A nanobody against a fungal-type protein kinase domain

The surface this nanobody covers on its target, a fungal-type protein kinase domain-containing protein, is formed by a few strands, a neighboring helix and the loops around them. It is a largely nonpolar patch with charged side chains in and around it.

Target sequence: MDEKYVLDWLIKVINQLSQFAEDHDLTRTPARRRLAQPAQPIAGSIAKRKLDVGFVDNPDSTPDKKYKWSEILVPGKLKNDRKYDIPSGARLDLARYAREVFSAQDDRRFVLGFTLCGPILRVWEFDRCGGIASDGININKDGLRFISVMLGFLFMDRS

Starting nanobody: EVQLVESGGGLVQAGESLRLSCAASGSISGLILHGWYRQPPGKQREGVAAILTFGLLMYAESVKGRFAISKANAKNTVYLQMNSLRPEDTAVYYCKVSDDDGSYWGQGTQVTVSS

Predicted starting complex, target first:
Amino acid sequence: MDEKYVLDWLIKVINQLSQFAEDHDLTRTPARRRLAQPAQPIAGSIAKRKLDVGFVDNPDSTPDKKYKWSEILVPGKLKNDRKYDIPSGARLDLARYAREVFSAQDDRRFVLGFTLCGPILRVWEFDRCGGIASDGININKDGLRFISVMLGFLFMDRS
Amino acid sequence: EVQLVESGGGLVQAGESLRLSCAASGSISGLILHGWYRQPPGKQREGVAAILTFGLLMYAESVKGRFAISKANAKNTVYLQMNSLRPEDTAVYYCKVSDDDGSYWGQGTQVTVSS
Repeated sequence: MDEKYVLDWLIKVINQLSQFAEDHDLTRTPARRRLAQPAQPIAGSIAKRKLDVGFVDNPDSTPDKKYKWSEILVPGKLKNDRKYDIPSGARLDLARYAREVFSAQDDRRFVLGFTLCGPILRVWEFDRCGGIASDGININKDGLRFISVMLGFLFMDRS
Repeated sequence: EVQLVESGGGLVQAGESLRLSCAASGSISGLILHGWYRQPPGKQREGVAAILTFGLLMYAESVKGRFAISKANAKNTVYLQMNSLRPEDTAVYYCKVSDDDGSYWGQGTQVTVSS
């Protein structure tokens, strides 16, 4: 399964979840967040780093929206095989995304992010000194937990 | 504002267990994370374990399988069960709560593991 297929599937699932939650009034927070798939490197960094996918706040509806690292709430890294769910694999790329977020958001105290390597979802919390991670969640076996995590990213409050 | 009260630290021998407790009180607006961080002697503070608001448990690699975080929802309290303690676990352990307004830290409780 290639990464594009996983990404397309993930975007579809997230959009359906967002619509379901709004239709049933399941959150106090307005549905301002969406999963974005930037087509170009994210602005606001000399590194010209491209993000696979990320949850953003107040997404622009224009088709040529260029995203900035200052707009990224929850960065994500996708890989097509569970073998990349290792410290030198997807975790390293996600940590680099978190550093870009910290550089662009100087008031940001922590960054939640995720890796999805094949069916294995792992959630990370980074601060400026390092990160901690969840156990891997097999989304084919624990769909409710996967949905709970995605809804959490979509509708967590922020100040 | 949020107030955090830690307890359960102390001096133990390697291989023994301790249980830390952190009770949160005050106004918590949009709780995101409740967890434990530690500062070993002469080193920077590092994450140990946390619970996200949607129930996901998170651990540092160095403590997986030995430490277990849990939450008593009715008491707004999290616990850190620390088993098979090693001298390297010696640190001041801090409770942390992150919500919409910021991150709040406890005063810390010393854990010392002698060989």

Residues are numbered sequentially along each chain, without an antibody numbering scheme. All structures and effects here come from computer prediction, and none has been measured. Each mutant carries replacements in the nanobody and is compared with the template, the leading design at that point.

What does F54L do in CDR2? It brings a predicted loss. The template's F54 lies against V149 and G152 of the target helix, while the mutant cannot be placed reliably. Leucine may be too small to cover that surface in this arrangement.

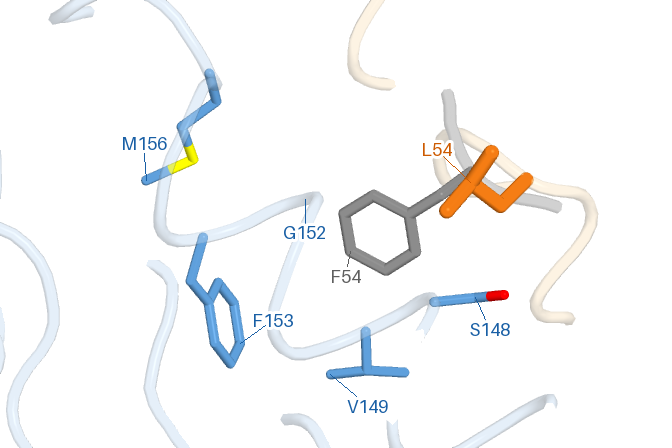
F54L near target V149, G152 and F153, with the old side chain gray, the new one orange and target residues blue. Each close-up shows one of several predicted models, with close polar atoms joined by dashes; a bond that most other predictions lack is treated as absent in the text.

How does G55Y+L56T+Y59I fare? The predicted loss is large, and no dependable complex emerges. In the template, G55 grazes target R145, L56 rests on target V123 and S134, and Y59 makes a backbone hydrogen bond with target A133. Crowding at 55 or reduced nonpolar contact at 56 could be responsible.

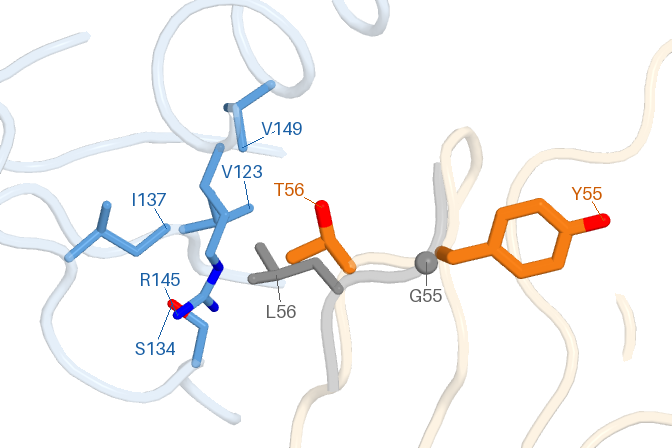
G55Y and L56T near target V123, S134 and R145.

What happens with D100T in CDR3? This is a predicted gain, and the mutant becomes the template. D100 presses against target D157, putting like charges together. Neutral threonine only brushes target D157 and S159, so the benefit probably comes from removing repulsion.

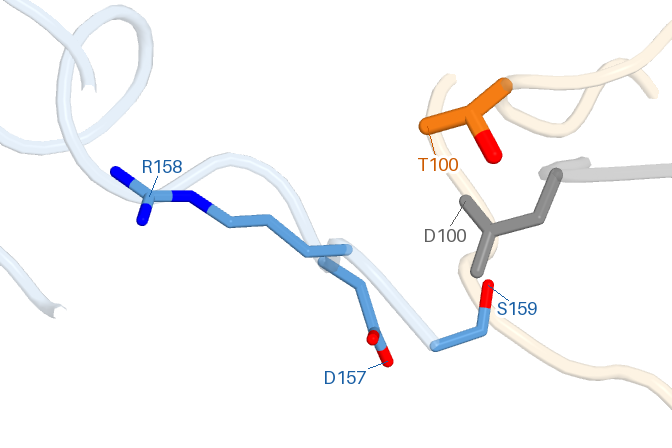
D100T beside target D157 and S159.

What about L31I+F54W+S103A? The prediction is essentially unchanged, and the template stays. Where F54 touches target V149, G152 and F153, tryptophan touches G152, F153 and M156, apparently keeping the helix covered. Position 31 has no consistent contact either way, and position 103 stays at the fringe, near target R109.

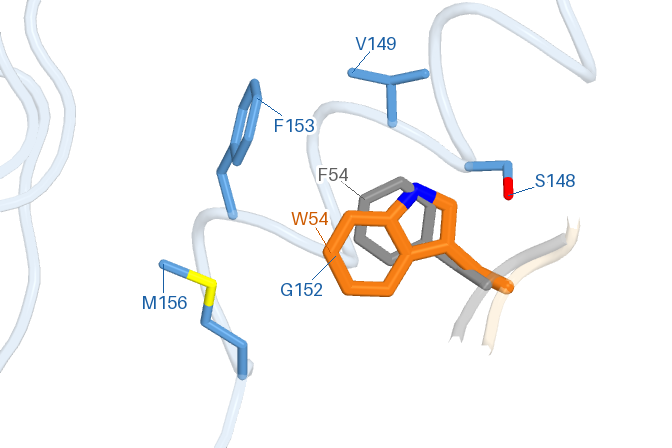
F54W with target V149, G152, F153 and M156.

Does F54N change the picture? A predicted loss follows, with the binder's position uncertain. Asparagine is small and polar, and is probably a poor substitute for a ring lying on target V149, G152 and F153.

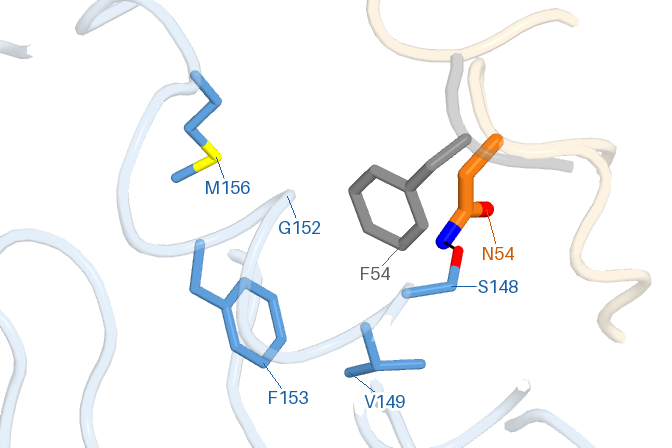
F54N facing target V149, G152 and F153.

What is the effect of S98F in CDR3? It causes a large predicted loss. S98 already touches target F110, and the mutant yields no trustworthy complex. An aromatic partner for that residue sounds attractive, but there may be no room for one here.

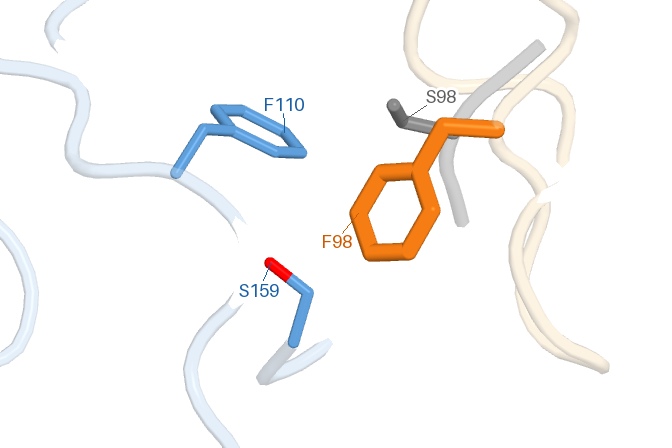
S98F near target F110 and S159.

How does F54Y compare? The predicted loss is large, although only a hydroxyl is added. With no reliable model of the mutant, the cause is an inference: the hydroxyl may clash or be buried without a partner near target V149, G152 and F153.

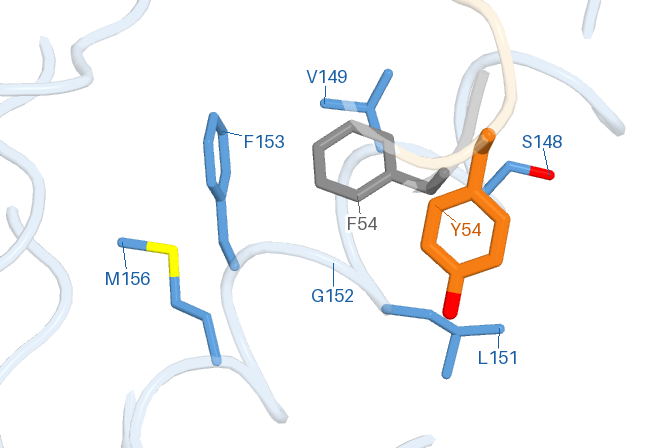
F54Y beside target V149, G152 and F153.

What comes of S29N+G30D+M58F? A large predicted loss results, leaving the complex ill defined. S29 has no lasting contact, but the G30 backbone hydrogen-bonds to target D157, which an aspartate could repel. Flexible M58 fits along target V123 to E125 and I132 to S134, where a rigid ring might not. Either replacement could explain the result.

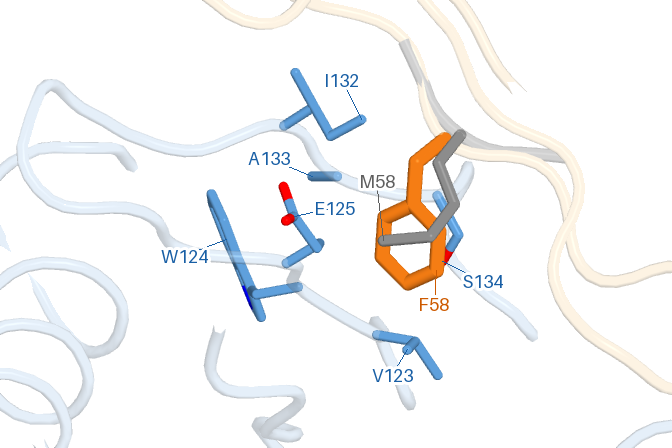
M58F overlaid on the template's pose, with target V123 to E125 and I132 to S134.

And G30S+L56F? This pair also gives a large predicted loss and no settled placement. Serine could disturb the glycine backbone that bonds to target D157, or phenylalanine could crowd the leucine's site on target V123 and S134.

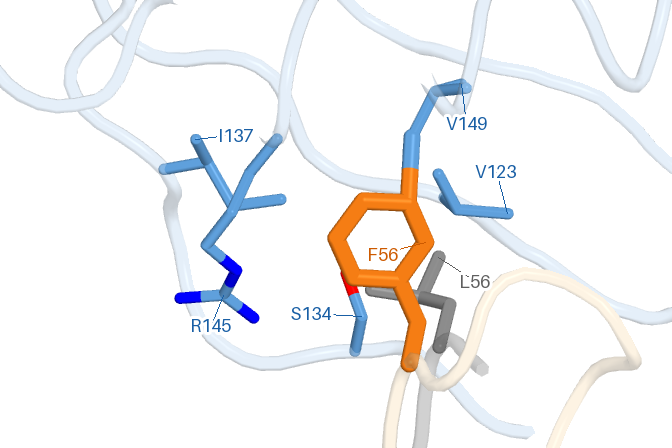
L56F near target V123, S134 and R145.

Where does G30I+T100E+S103Q lead? It leads to a large predicted loss, with no credible complex. Glutamate restores negative charge near target D157, and isoleucine adds bulk at the glycine bonded to that same residue. Glutamine also enlarges position 103 beside target R109 and F110. Their effects cannot be separated.

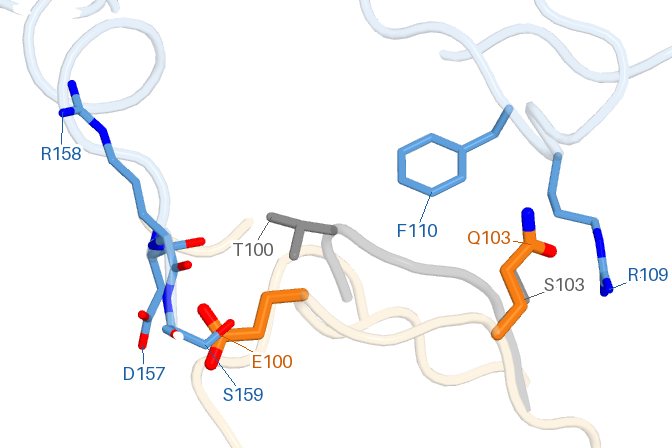
T100E and S103Q overlaid on the template's pose, near target R109, F110 and D157.

What does F54Y+M58Q produce? The outcome is a large predicted loss, and the binder's placement is unresolved. F54Y does this much alone, so the mutant says little about putting a polar amide where M58 meets target V123, W124 and I132.

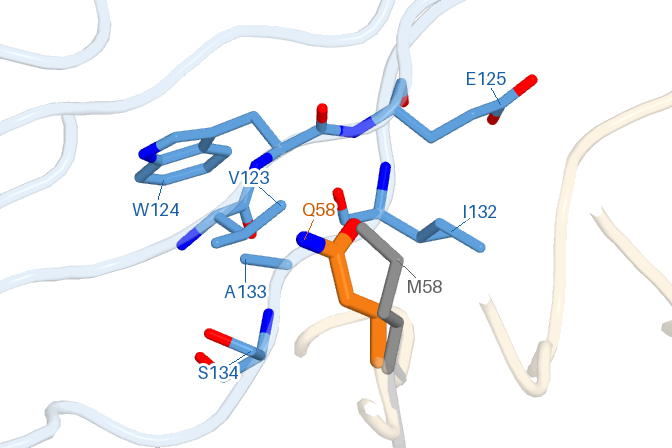
M58Q overlaid on the template's pose, with target V123, W124 and I132.

What happens with I32F+L33M in CDR1? The predicted gain is large, and this becomes the template. The binder shifts on the target. I32 touched target F110, whereas F32 lies on target G152, F153 and M156. Methionine at 33 keeps the leucine's contact with target E125.

Elsewhere, binder Y37 now rests against target F110 and E125, though binder R45 approaches the like charge of target R109. Binder L52 leaves target L112, and binder F54 leaves target V149 and G152 for L144, R145 and S148. The new ring seems to take over the helix patch from F54, but neither replacement is tested alone.

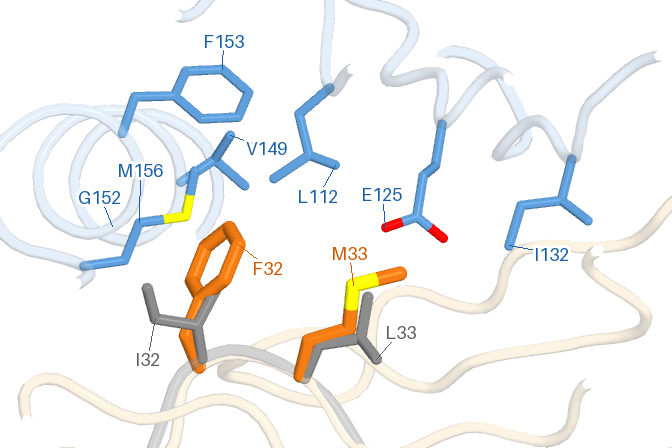
I32F and L33M near target E125, G152, F153 and M156, with the earlier binder superimposed.

How does F54L+D99S+D101E perform? It delivers a predicted gain and is carried forward as the template. L54 keeps the contacts with target L144 and S148 and the backbone hydrogen bond to target R145, and also nestles against that arginine. Its changed surroundings may explain why leucine is now acceptable.

D99 only skimmed target M156 and D157, while S99 forms a backbone hydrogen bond with D157, plausibly helped by the removal of negative charge. E101 preserves the salt bridge to target R28. Binder F32 also reaches target V149, and binder R45 meets target F110. The gain belongs to the replacements as a group.

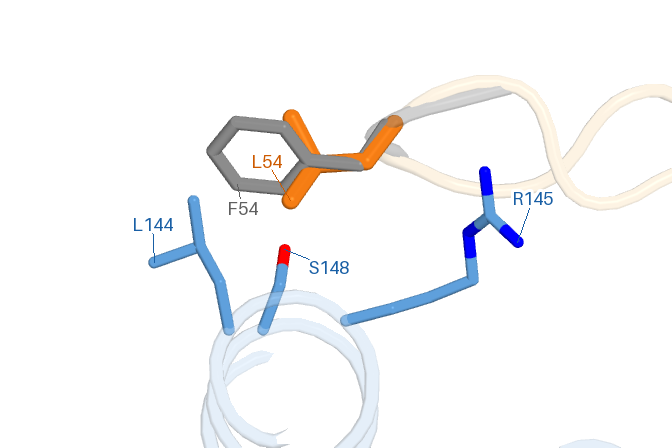
F54L with target L144, R145 and S148.

What does L56E bring? There is no appreciable predicted change, so it is not kept. L56 touches target S134 and R145, while glutamate touches I137 and R145 and forms a salt bridge with the latter. That may be offset as binder T53 loses its hydrogen bond to target S148 and binder R45 leaves target F110.

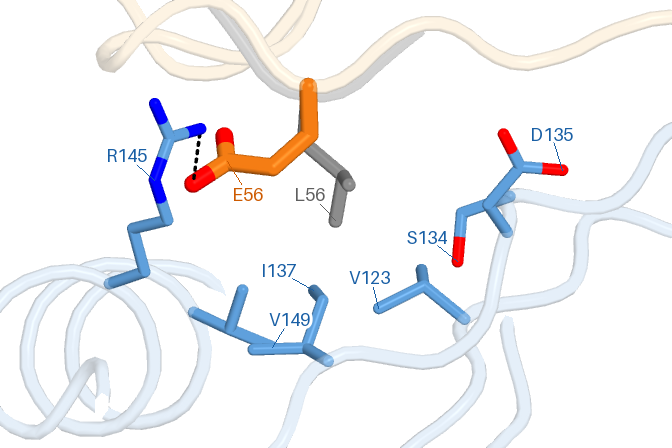
L56E near target S134, I137 and R145.

What about M33L+L52F+E101Y? The mutant is predicted to be level with the template, which stays. F52 extends beyond the leucine's contact with target V123 to L112, V149, G152, F153 and M156. However, binder F32 trades target V149 and F153 for F155, position 33 loosens its contact with target E125, and Y101 touches target R28 without a salt bridge. The rings at 32 and 52 may compete for one patch.

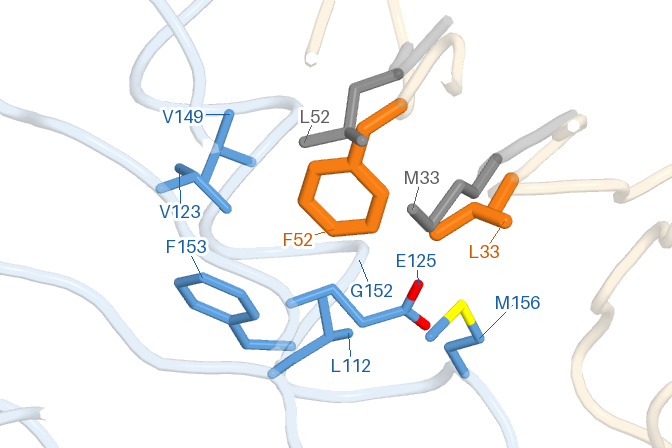
L52F and M33L among target L112, V123, E125 and F153.

How does M33R+L56G+S99Y turn out? It shows a large predicted loss and cannot be docked convincingly. Arginine might pair with target E125, which M33 touches, but could be hard to bury there. Glycine removes the side chain resting on target S134 and R145, and tyrosine may crowd the backbone bond from position 99 to target D157.

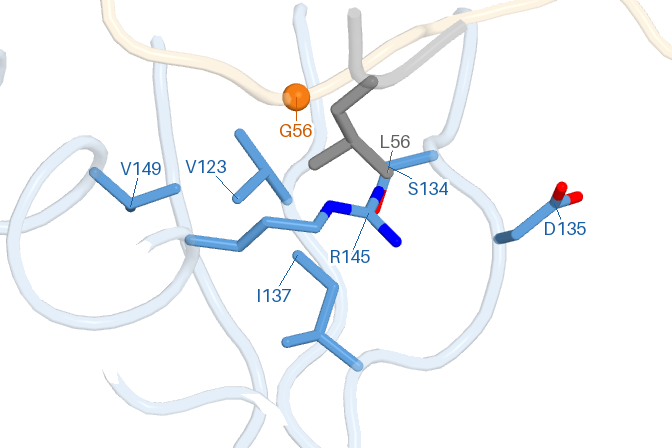
L56G near target S134 and R145.

What follows from M58S+E101Y? A large loss is predicted, with no well-defined complex. Serine is too short to match the reach of M58 across target V123, W124 and I132 to S134, and tyrosine gives up the salt bridge to target R28. E101Y appears in the previous neutral mutant, so M58S is the likelier cause.

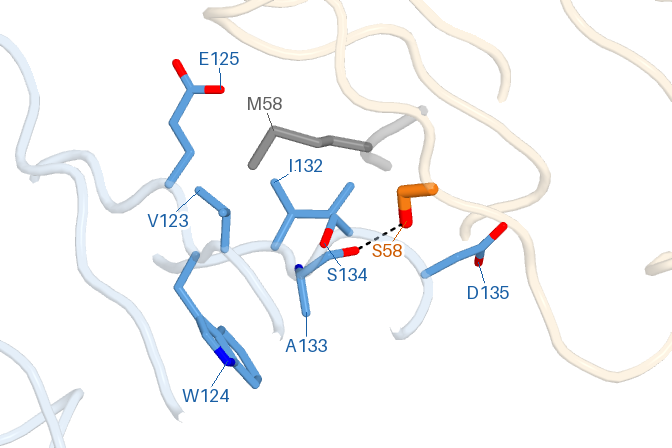
M58S with target V123, W124 and I132 to S134.

What is the effect of L56I+L57R? The prediction hardly moves, and the template is retained. Isoleucine keeps the contact with target R145 and swaps S134 for I137. Arginine at 57, like leucine, only skirts target A133 to D135. Binder S103 gains a hydrogen bond to target S159, while binder R45 loses target F110.

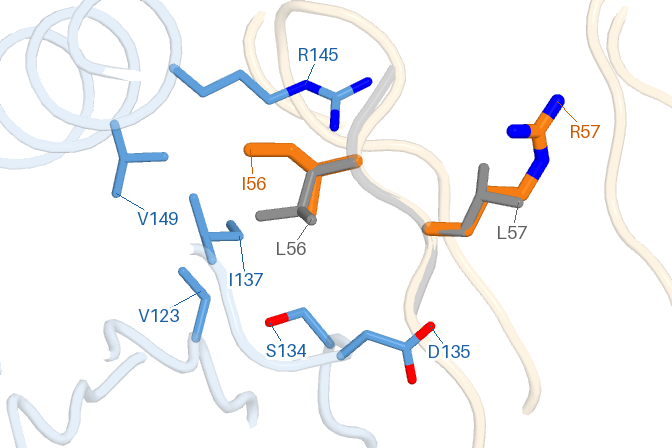
L56I and L57R near target S134, D135, I137 and R145.

The best design overall carries I32F+L33M+F54L+D99S+D100T+D101E. It shows a large predicted gain over the start, and its interface is modelled with confidence.

Final nanobody: EVQLVESGGGLVQAGESLRLSCAASGSISGLFMHGWYRQPPGKQREGVAAILTLGLLMYAESVKGRFAISKANAKNTVYLQMNSLRPEDTAVYYCKVSSTEGSYWGQGTQVTVSS

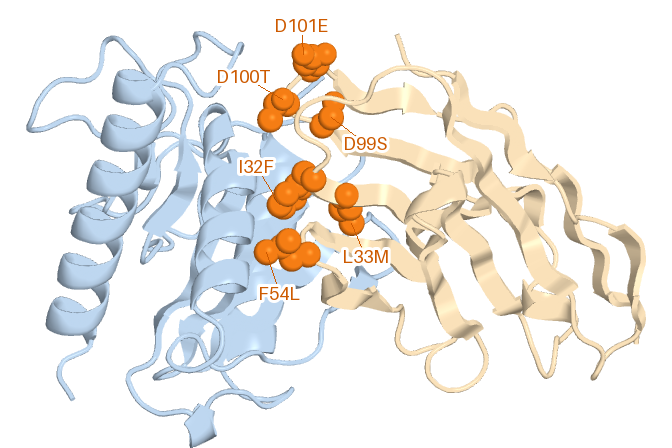
The final complex, with the target pale blue, the binder pale orange and side chains that differ from the start as orange spheres.

The predictions favor a binder that covers the target helix around V149, G152 and F153 with a nonpolar aromatic ring, supplied here by F32. With that in place, leucine at 54 suits target L144, R145 and S148. On the strands they favor methionine at 58, since every mutant replacing it shows a loss, though always alongside other replacements. Binder M33 and Y37 meet target E125, Y37 and W105 cover target F110, and the Y59 backbone bonds to target A133.

At the edges, the predictions favor small neutral residues at 99 and 100 near target D157. The modelled complex also pairs an acid at 101 with target R28, and binder K64 with target D135. Position 56 accepts leucine, isoleucine or glutamate in the final arrangement. The things to avoid are negative charge near target D157 and, at least in the starting arrangement, a bulky ring at 98 or a polar replacement at 54. Replacing G30 is also suspect, though it is never tested alone.